# Nanobody designs against a Herpetosiphon DUF1905 domain-containing protein

Target sequence: MIIEITGPIWFWKGPAPWYFVTVPAEESSTIKAIAGLVTYGWGVIPAQVQIGKTRWSTSLIPKDGLYLVPIKKTIRLAEQLNEGDEVTLQLEIGE

Starting nanobody (VHH): QVQLVESGGGLVQPGRSLRLSCAASGYDDDFPYMAWYRQAPGKQRELVASITVLGTTYYADSVKGRFTISRDNGKNTVYLQMNSLKPEDTAVYYCNVDLSDYWGQGTQVTVSS

Modelled complex:
């Protein structure tokens, strides 16, 4: 399943600082509907993510009824991404 | 390249405790998802506990209330505190980061009288 989302990169200071893009509610509901078919990580969803020409594997993190896409440092450097940047992501989940 | 080093295993009697550690290194500083798996002889590797970068934890039913997962942010280290150990907890314990295909050598936990 391939899903396209657009949204801003935001920073979470937490105990382990990280950068995310939030999957909007409609797309999050679509992912949740197939979660039992694609995850063995108790709600964490394995995904292939693409921004521009850069593609990587990650885990979608559930939070407050939505999913978060973690944006690794190596990806942010390769695509010259900063906090607040609006980005378009391709999410491939399952086959 | 990601490298995972598990430690803290051993031979203990039922009812005792162990604390496992896993140091993860590579060109990423932190991982958004860290987990402990275990594999007993002749069985498939199974998820035991996991923790996200947000601090959200998950546990297998067989270990709830006895095991506690934690992470040391900034060091890419995940821990598993294992209390009230039972013989059925006997396995090689592996850590994993970000649901990757990278695995360390594991650490043996043996619970026997």

The site is a largely aromatic and nonpolar surface of strands and loops. At the start, binder CDR1 lies against target W18, V44, S59 and P70, while binder T52, V53 and L54 in CDR2 cover a patch around target F20 and I61. Binder L47 and Y58 meet target W42, and binder D28 and D98 form salt bridges with target K72.

Every structure and outcome here is a computational prediction, and none comes from an assay. Numbering is sequential along each chain, with no antibody scheme, and residues belong to the binder unless marked as the target's.

## 1. L to Y at position 99

This CDR3 replacement comes out ahead in the prediction and becomes the working design. Leucine touches only target P46. Tyrosine keeps that contact, reaches target V44 and hydrogen bonds to its backbone, so its length and polar tip probably both help. Y58 also gains a bond to the backbone of target W42.

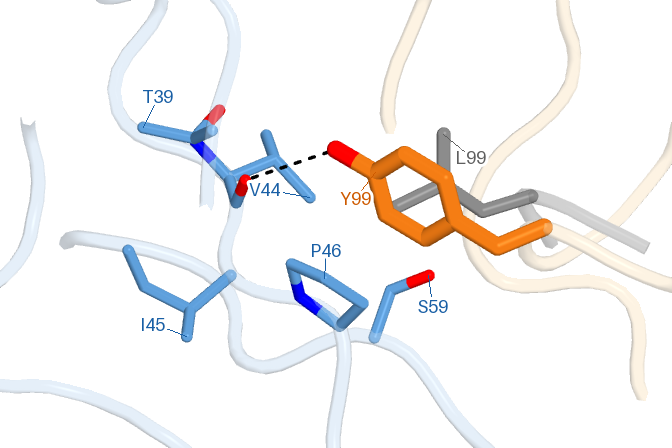
L (gray) to Y (orange) at position 99, with target T39, V44, I45, P46 and S59 in blue. Throughout, dashed lines are the polar contacts of just the one model drawn; a bond that most other predictions lack is treated as absent in the text.

## 2. D to A at position 29

The design scores above the working design, and A29 is carried forward. The aspartate only grazes target K73, and alanine makes no lasting contact, so the benefit seems indirect. Its CDR1 neighbors engage more closely: D28 gains a salt bridge to target K72 and a hydrogen bond to target T74, and the D30 backbone bonds to target K72. The D98 salt bridge and both new hydrogen bonds of design 1 are lost.

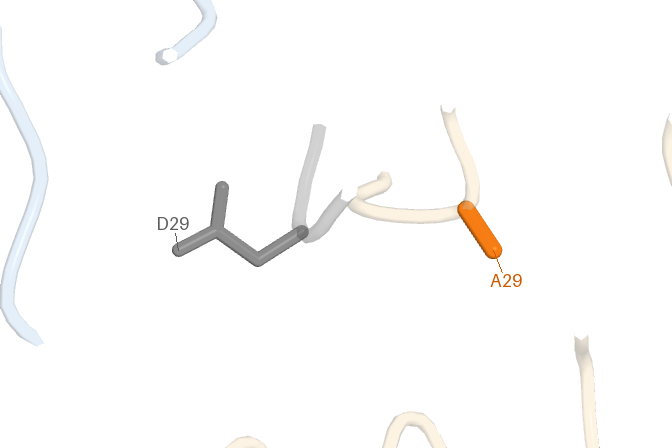
D to A at position 29, with the old binder laid onto the new pose and no target residue near enough to draw.

## 3. D to N at position 101

This replacement is predicted to be harmless but brings no gain, and D101 stays. Neither side chain holds a contact with the target, which may be why removing this CDR3 charge matters little.

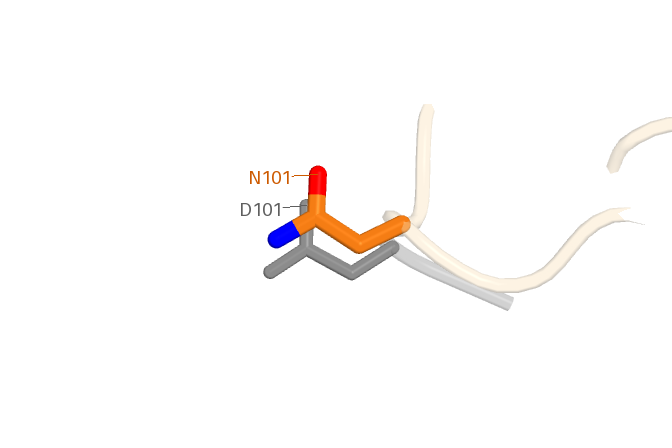
D to N at position 101, with no target residue near enough to draw.

## 4. T to R at position 56

The prediction is about level with the working design, which is unchanged. Like threonine, arginine finds no steady partner from this CDR2 position. New contacts elsewhere, N73 with the backbone of target P15 and Y99 with target P46, bring no net advantage.

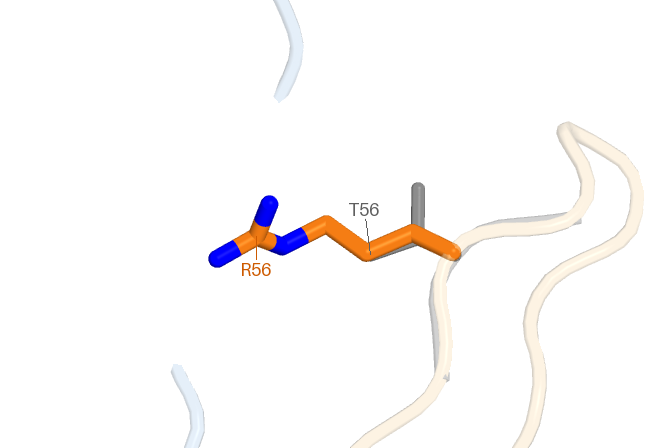
T to R at position 56, with no target residue close enough to show.

## 5. L to G at position 54

This design is expected to be a far weaker binder and is dropped. L54 in CDR2 nestles among target W12, F20, I61 and K63, whereas the glycine variant cannot be placed reliably on the target. Lost nonpolar packing and a looser loop are plausible causes.

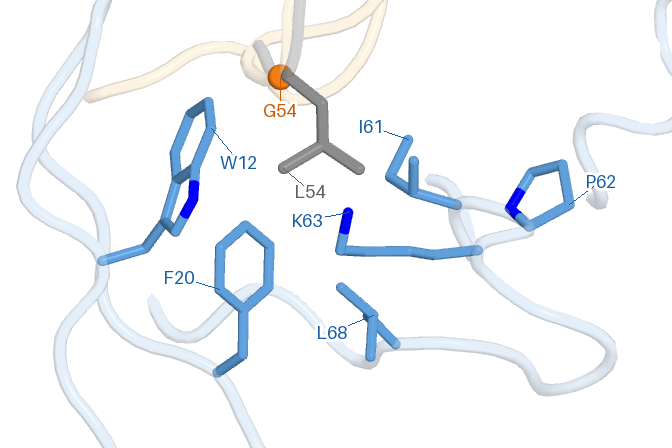
L to G at position 54, laid onto the earlier design's pose, with target W12, F20, I61 and K63.

## 6. L to W at position 54

Tryptophan scores far below the working design, so leucine stays. Again no dependable binding arrangement emerges. Nonpolar character alone seems insufficient, and the rigid double ring may be too large for the space that leucine fills.

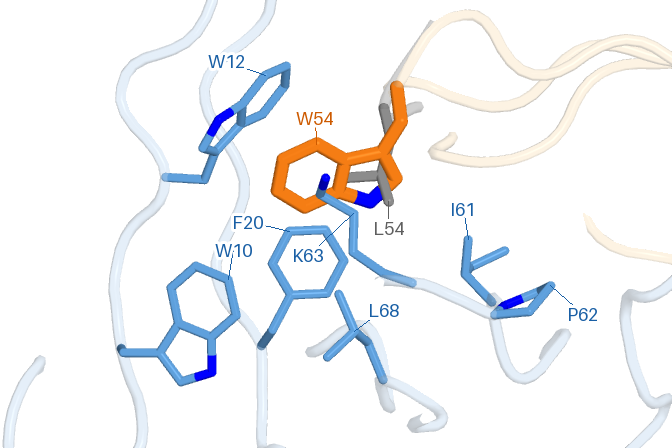
L to W at position 54, beside target W10, W12, F20, I61 and K63.

## 7. D to G at position 30

The replacement is predicted to be harmful and is not kept. Glycine preserves the backbone hydrogen bond to target K72 but has no side chain to rest on target W18. That missing contact, or added flexibility in CDR1, may account for the cost.

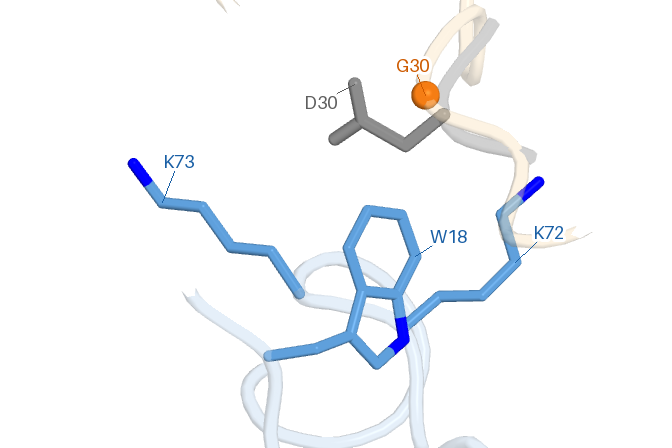
D to G at position 30, with target W18, K72 and K73.

## 8. P to Y at position 32

This design comes out far behind in the prediction, and P32 stays. Tyrosine retains proline's contacts with target W18 and P70 and adds target T58, S59 and I61, hydrogen bonding to the first two. However, D98 loses its bonds to target Y40 and S59, and Y33 leaves target Y40. The large ring may displace its neighbors, or CDR1 may need proline's rigidity.

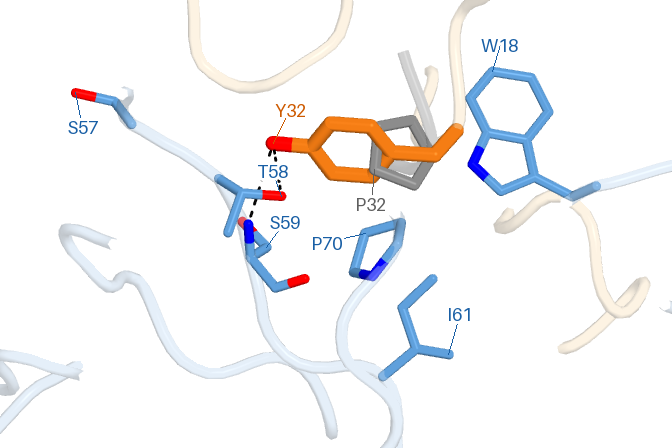
P to Y at position 32, with target W18, T58, S59, I61 and P70.

## 9. D to E at position 28

Glutamate scores below the working design and is set aside. D28 holds target K72 through a salt bridge and a backbone hydrogen bond, and also bonds to target T74. E28 only brushes these residues and target W56. Since the charge is the same, the extra methylene probably spoils the fit against this target helix.

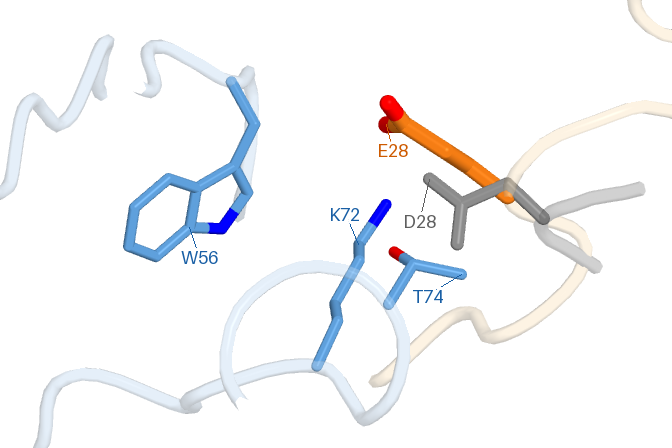
D to E at position 28, near target W56, K72 and T74.

## 10. T to M at position 52

A much weaker binder is expected, so T52 remains. Threonine rests on target I61, and methionine extends to target V44 and P62 as well. Meanwhile V53 loses target A16, and D30 loses its backbone bond to target K72. This suggests that the longer side chain shifts how both loops sit.

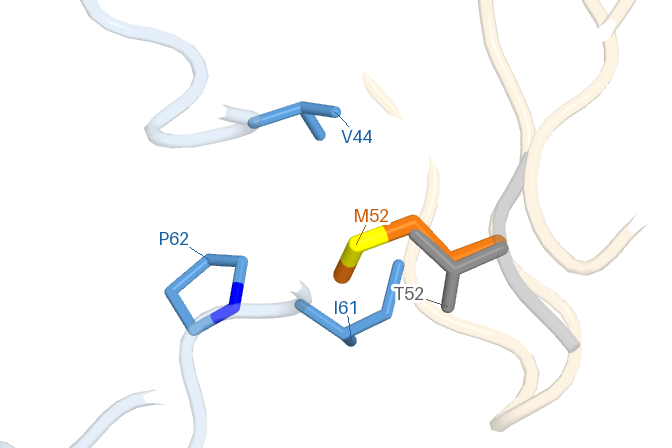
T to M at position 52, with target V44, I61 and P62.

## 11. L to Y at position 54

The design falls behind in the prediction and is not adopted. Tyrosine still touches target W12, F20 and K63 but trades target I61 for L68, while Y33, D98 and Y99 lose contacts with target Y40. It costs less than glycine or tryptophan, yet all three point to a space best matched by leucine's size and shape.

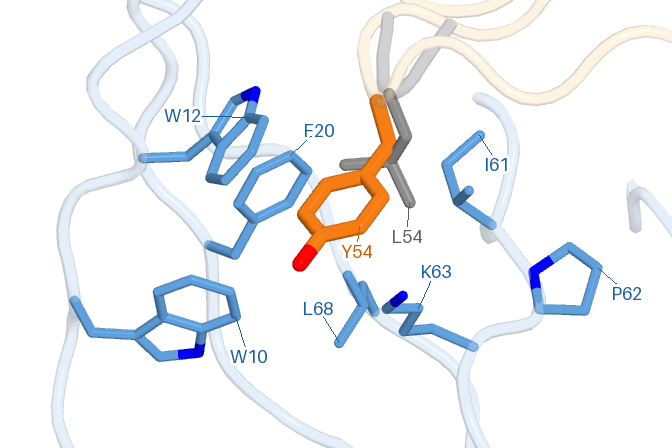
L to Y at position 54, among target W12, F20, I61, K63 and L68.

## 12. Y to D at position 58

Aspartate scores about the same as the working design, which keeps Y58. Both side chains lie against target W42, so this CDR2 contact does not appear to require an aromatic ring.

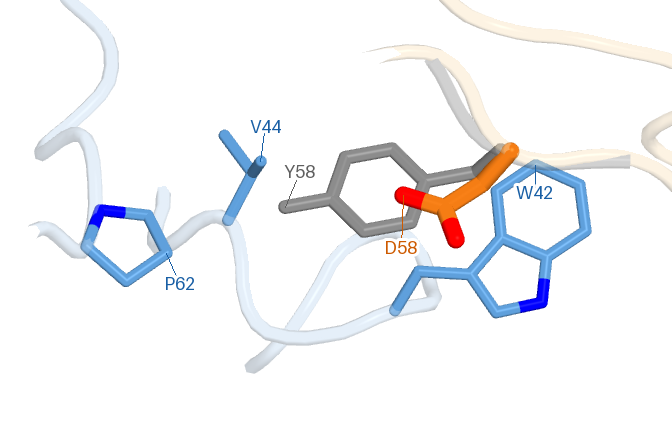
Y to D at position 58, with target W42, V44 and P62.

## 13. D to K at position 28

Reversing the charge is predicted to be harmful, and D28 stays. Lysine touches target T74 but gives up the hydrogen bond there and the interactions with target K72. A positive charge beside that target lysine is plausibly unfavorable, though design 9 shows that charge is not the whole explanation.

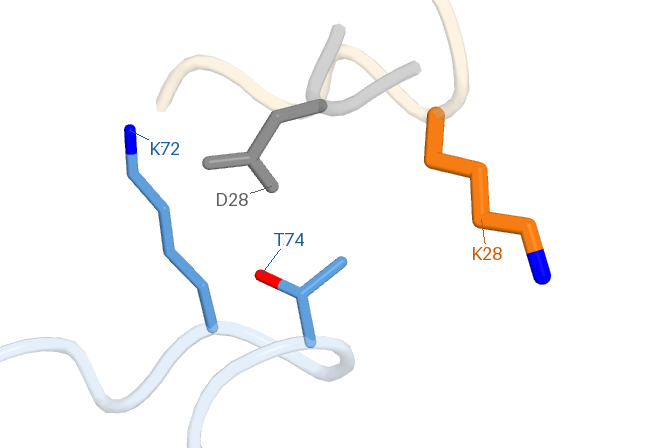
D to K at position 28, with target K72 and T74.

## 14. Y to I at position 33, S to Q at position 50, T to R at position 56

Together these come out about even in the prediction, and none is kept. In CDR1, I33 holds target V44 and exchanges target Y40 for W42 and S59. In CDR2, Q50 touches target W42 as serine does, while R56 reaches target W42 and P62 and bonds to the former's backbone. Losses elsewhere, including L47 on target W42 and V53 on target A16, may offset these gains.

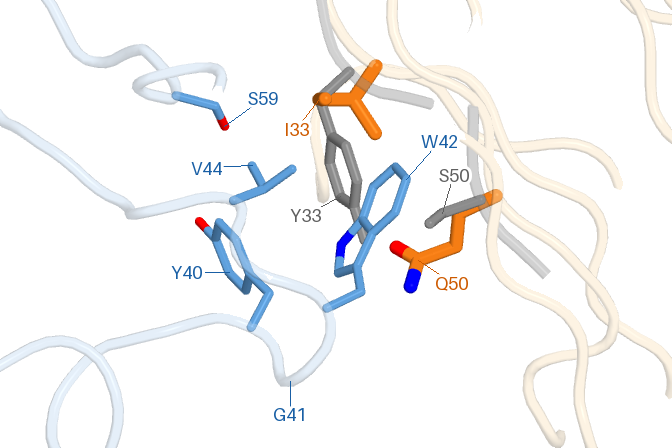
Y to I at position 33 and S to Q at position 50, with target Y40, W42, V44 and S59.

## 15. D to Q at position 28

Glutamine is predicted to be harmless, without displacing the working design. It loses aspartate's bonds to target K72 and T74 and only skims the latter, so the salt bridge is evidently dispensable here. D30 gains packing on target K72 and a hydrogen bond to the backbone of target K73. That bond, not gained with E28 or K28, may compensate.

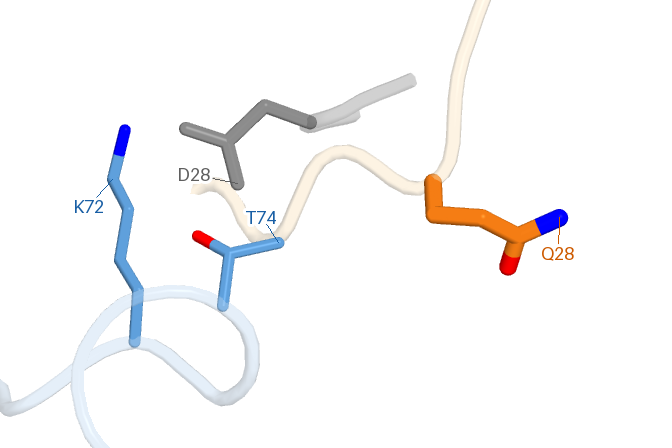
D to Q at position 28, with target K72 and T74.

## 16. Y to I at position 33, S to Q at position 50, Y to K at position 58

This combination scores roughly level with the working design and is not carried forward. I33 touches target S59 and I61 in place of target Y40 and V44. Q50 adds a hydrogen bond to the backbone of target W42, K58 keeps tyrosine's contact with that residue, and framework A60 joins them. Gains there may be balanced by losses at target Y40, which include the D98 backbone bond.

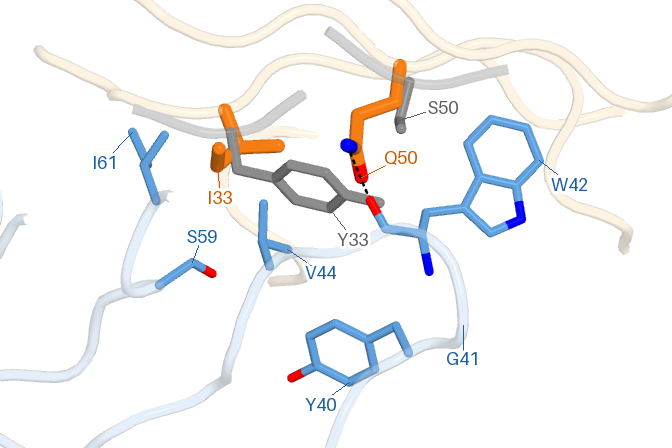
Y to I at position 33 and S to Q at position 50, with target Y40, W42, V44, S59 and I61.

## 17. S to Q at position 50, T to R at position 56, Y to K at position 58

The design is expected to be a stronger binder, and all three replacements enter the working design. Q50, longer than serine, hydrogen bonds to the backbone of target W42, while K58 and A60 lie against that residue. R56 only grazes target P62 and D64. Y99 takes over from D98 in making a backbone bond to target Y40 and regains target P46. A better fit around the target W42 loop is a reasonable inference, but no single replacement can be credited.

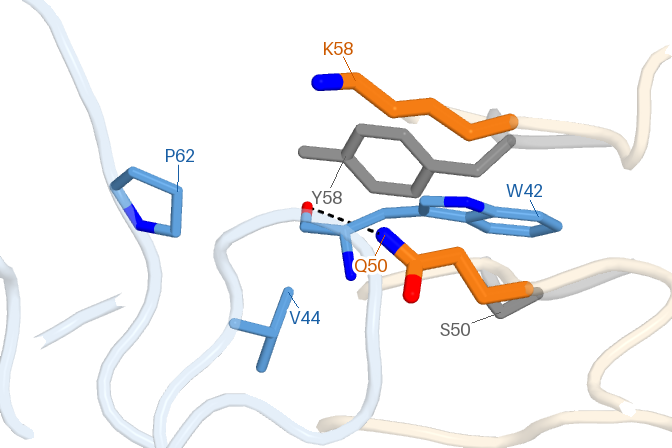
S to Q at position 50 and Y to K at position 58, with target W42, V44 and P62.

## 18. Y to I at position 33

Made alone, this replacement scores below the new working design, and Y33 stays. Tyrosine spans target Y40, V44 and S59, whereas isoleucine reaches only target I61. Y99 also shifts, losing its backbone bond to target Y40. The broad ring seems better suited to this surface, and its absence may have masked a benefit in designs 14 and 16.

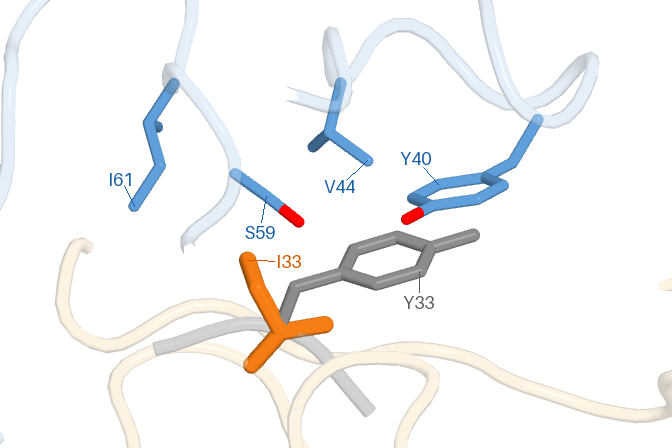
Y to I at position 33, with target Y40, V44, S59 and I61.

## The final design and what the target favors

Design 17 is the best overall and comes out far ahead of the start in the prediction. It carries A29, Q50, R56, K58 and Y99.

Final sequence: QVQLVESGGGLVQPGRSLRLSCAASGYDADFPYMAWYRQAPGKQRELVAQITVLGRTKYADSVKGRFTISRDNGKNTVYLQMNSLKPEDTAVYYCNVDYSDYWGQGTQVTVSS

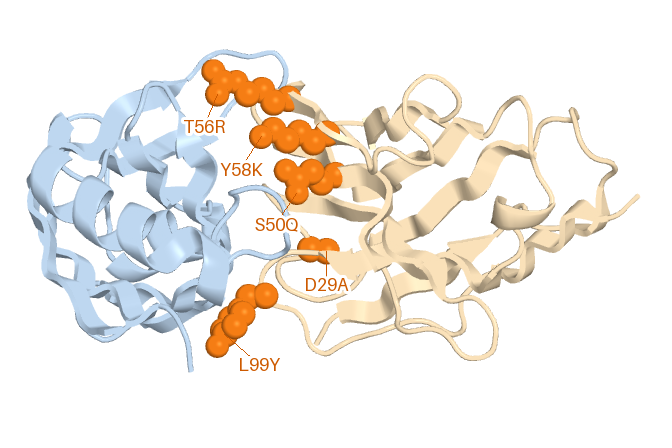
The final complex, with the target pale blue, the binder pale orange and side chains that differ from the start as orange spheres.

The predictions favor compact side chains against the target's strands: L54 between target W12, F20 and I61, T52 on target I61, and P32 on target W18 and P70. Tyrosine is favored at positions 33 and 99, beside the target stretch from Y40 to P46. Near target K72, they favor alanine at 29, aspartate over glycine at 30, and aspartate at 28, where glutamine is also tolerated. Around target W42, they favor Q50, R56 and K58 as a set.

The changes to avoid, by the same predictions, are glycine at 30 or 54, glutamate or lysine at 28, isoleucine alone at 33, and bulkier side chains at 32, 52 or 54, even when these touch more of the target.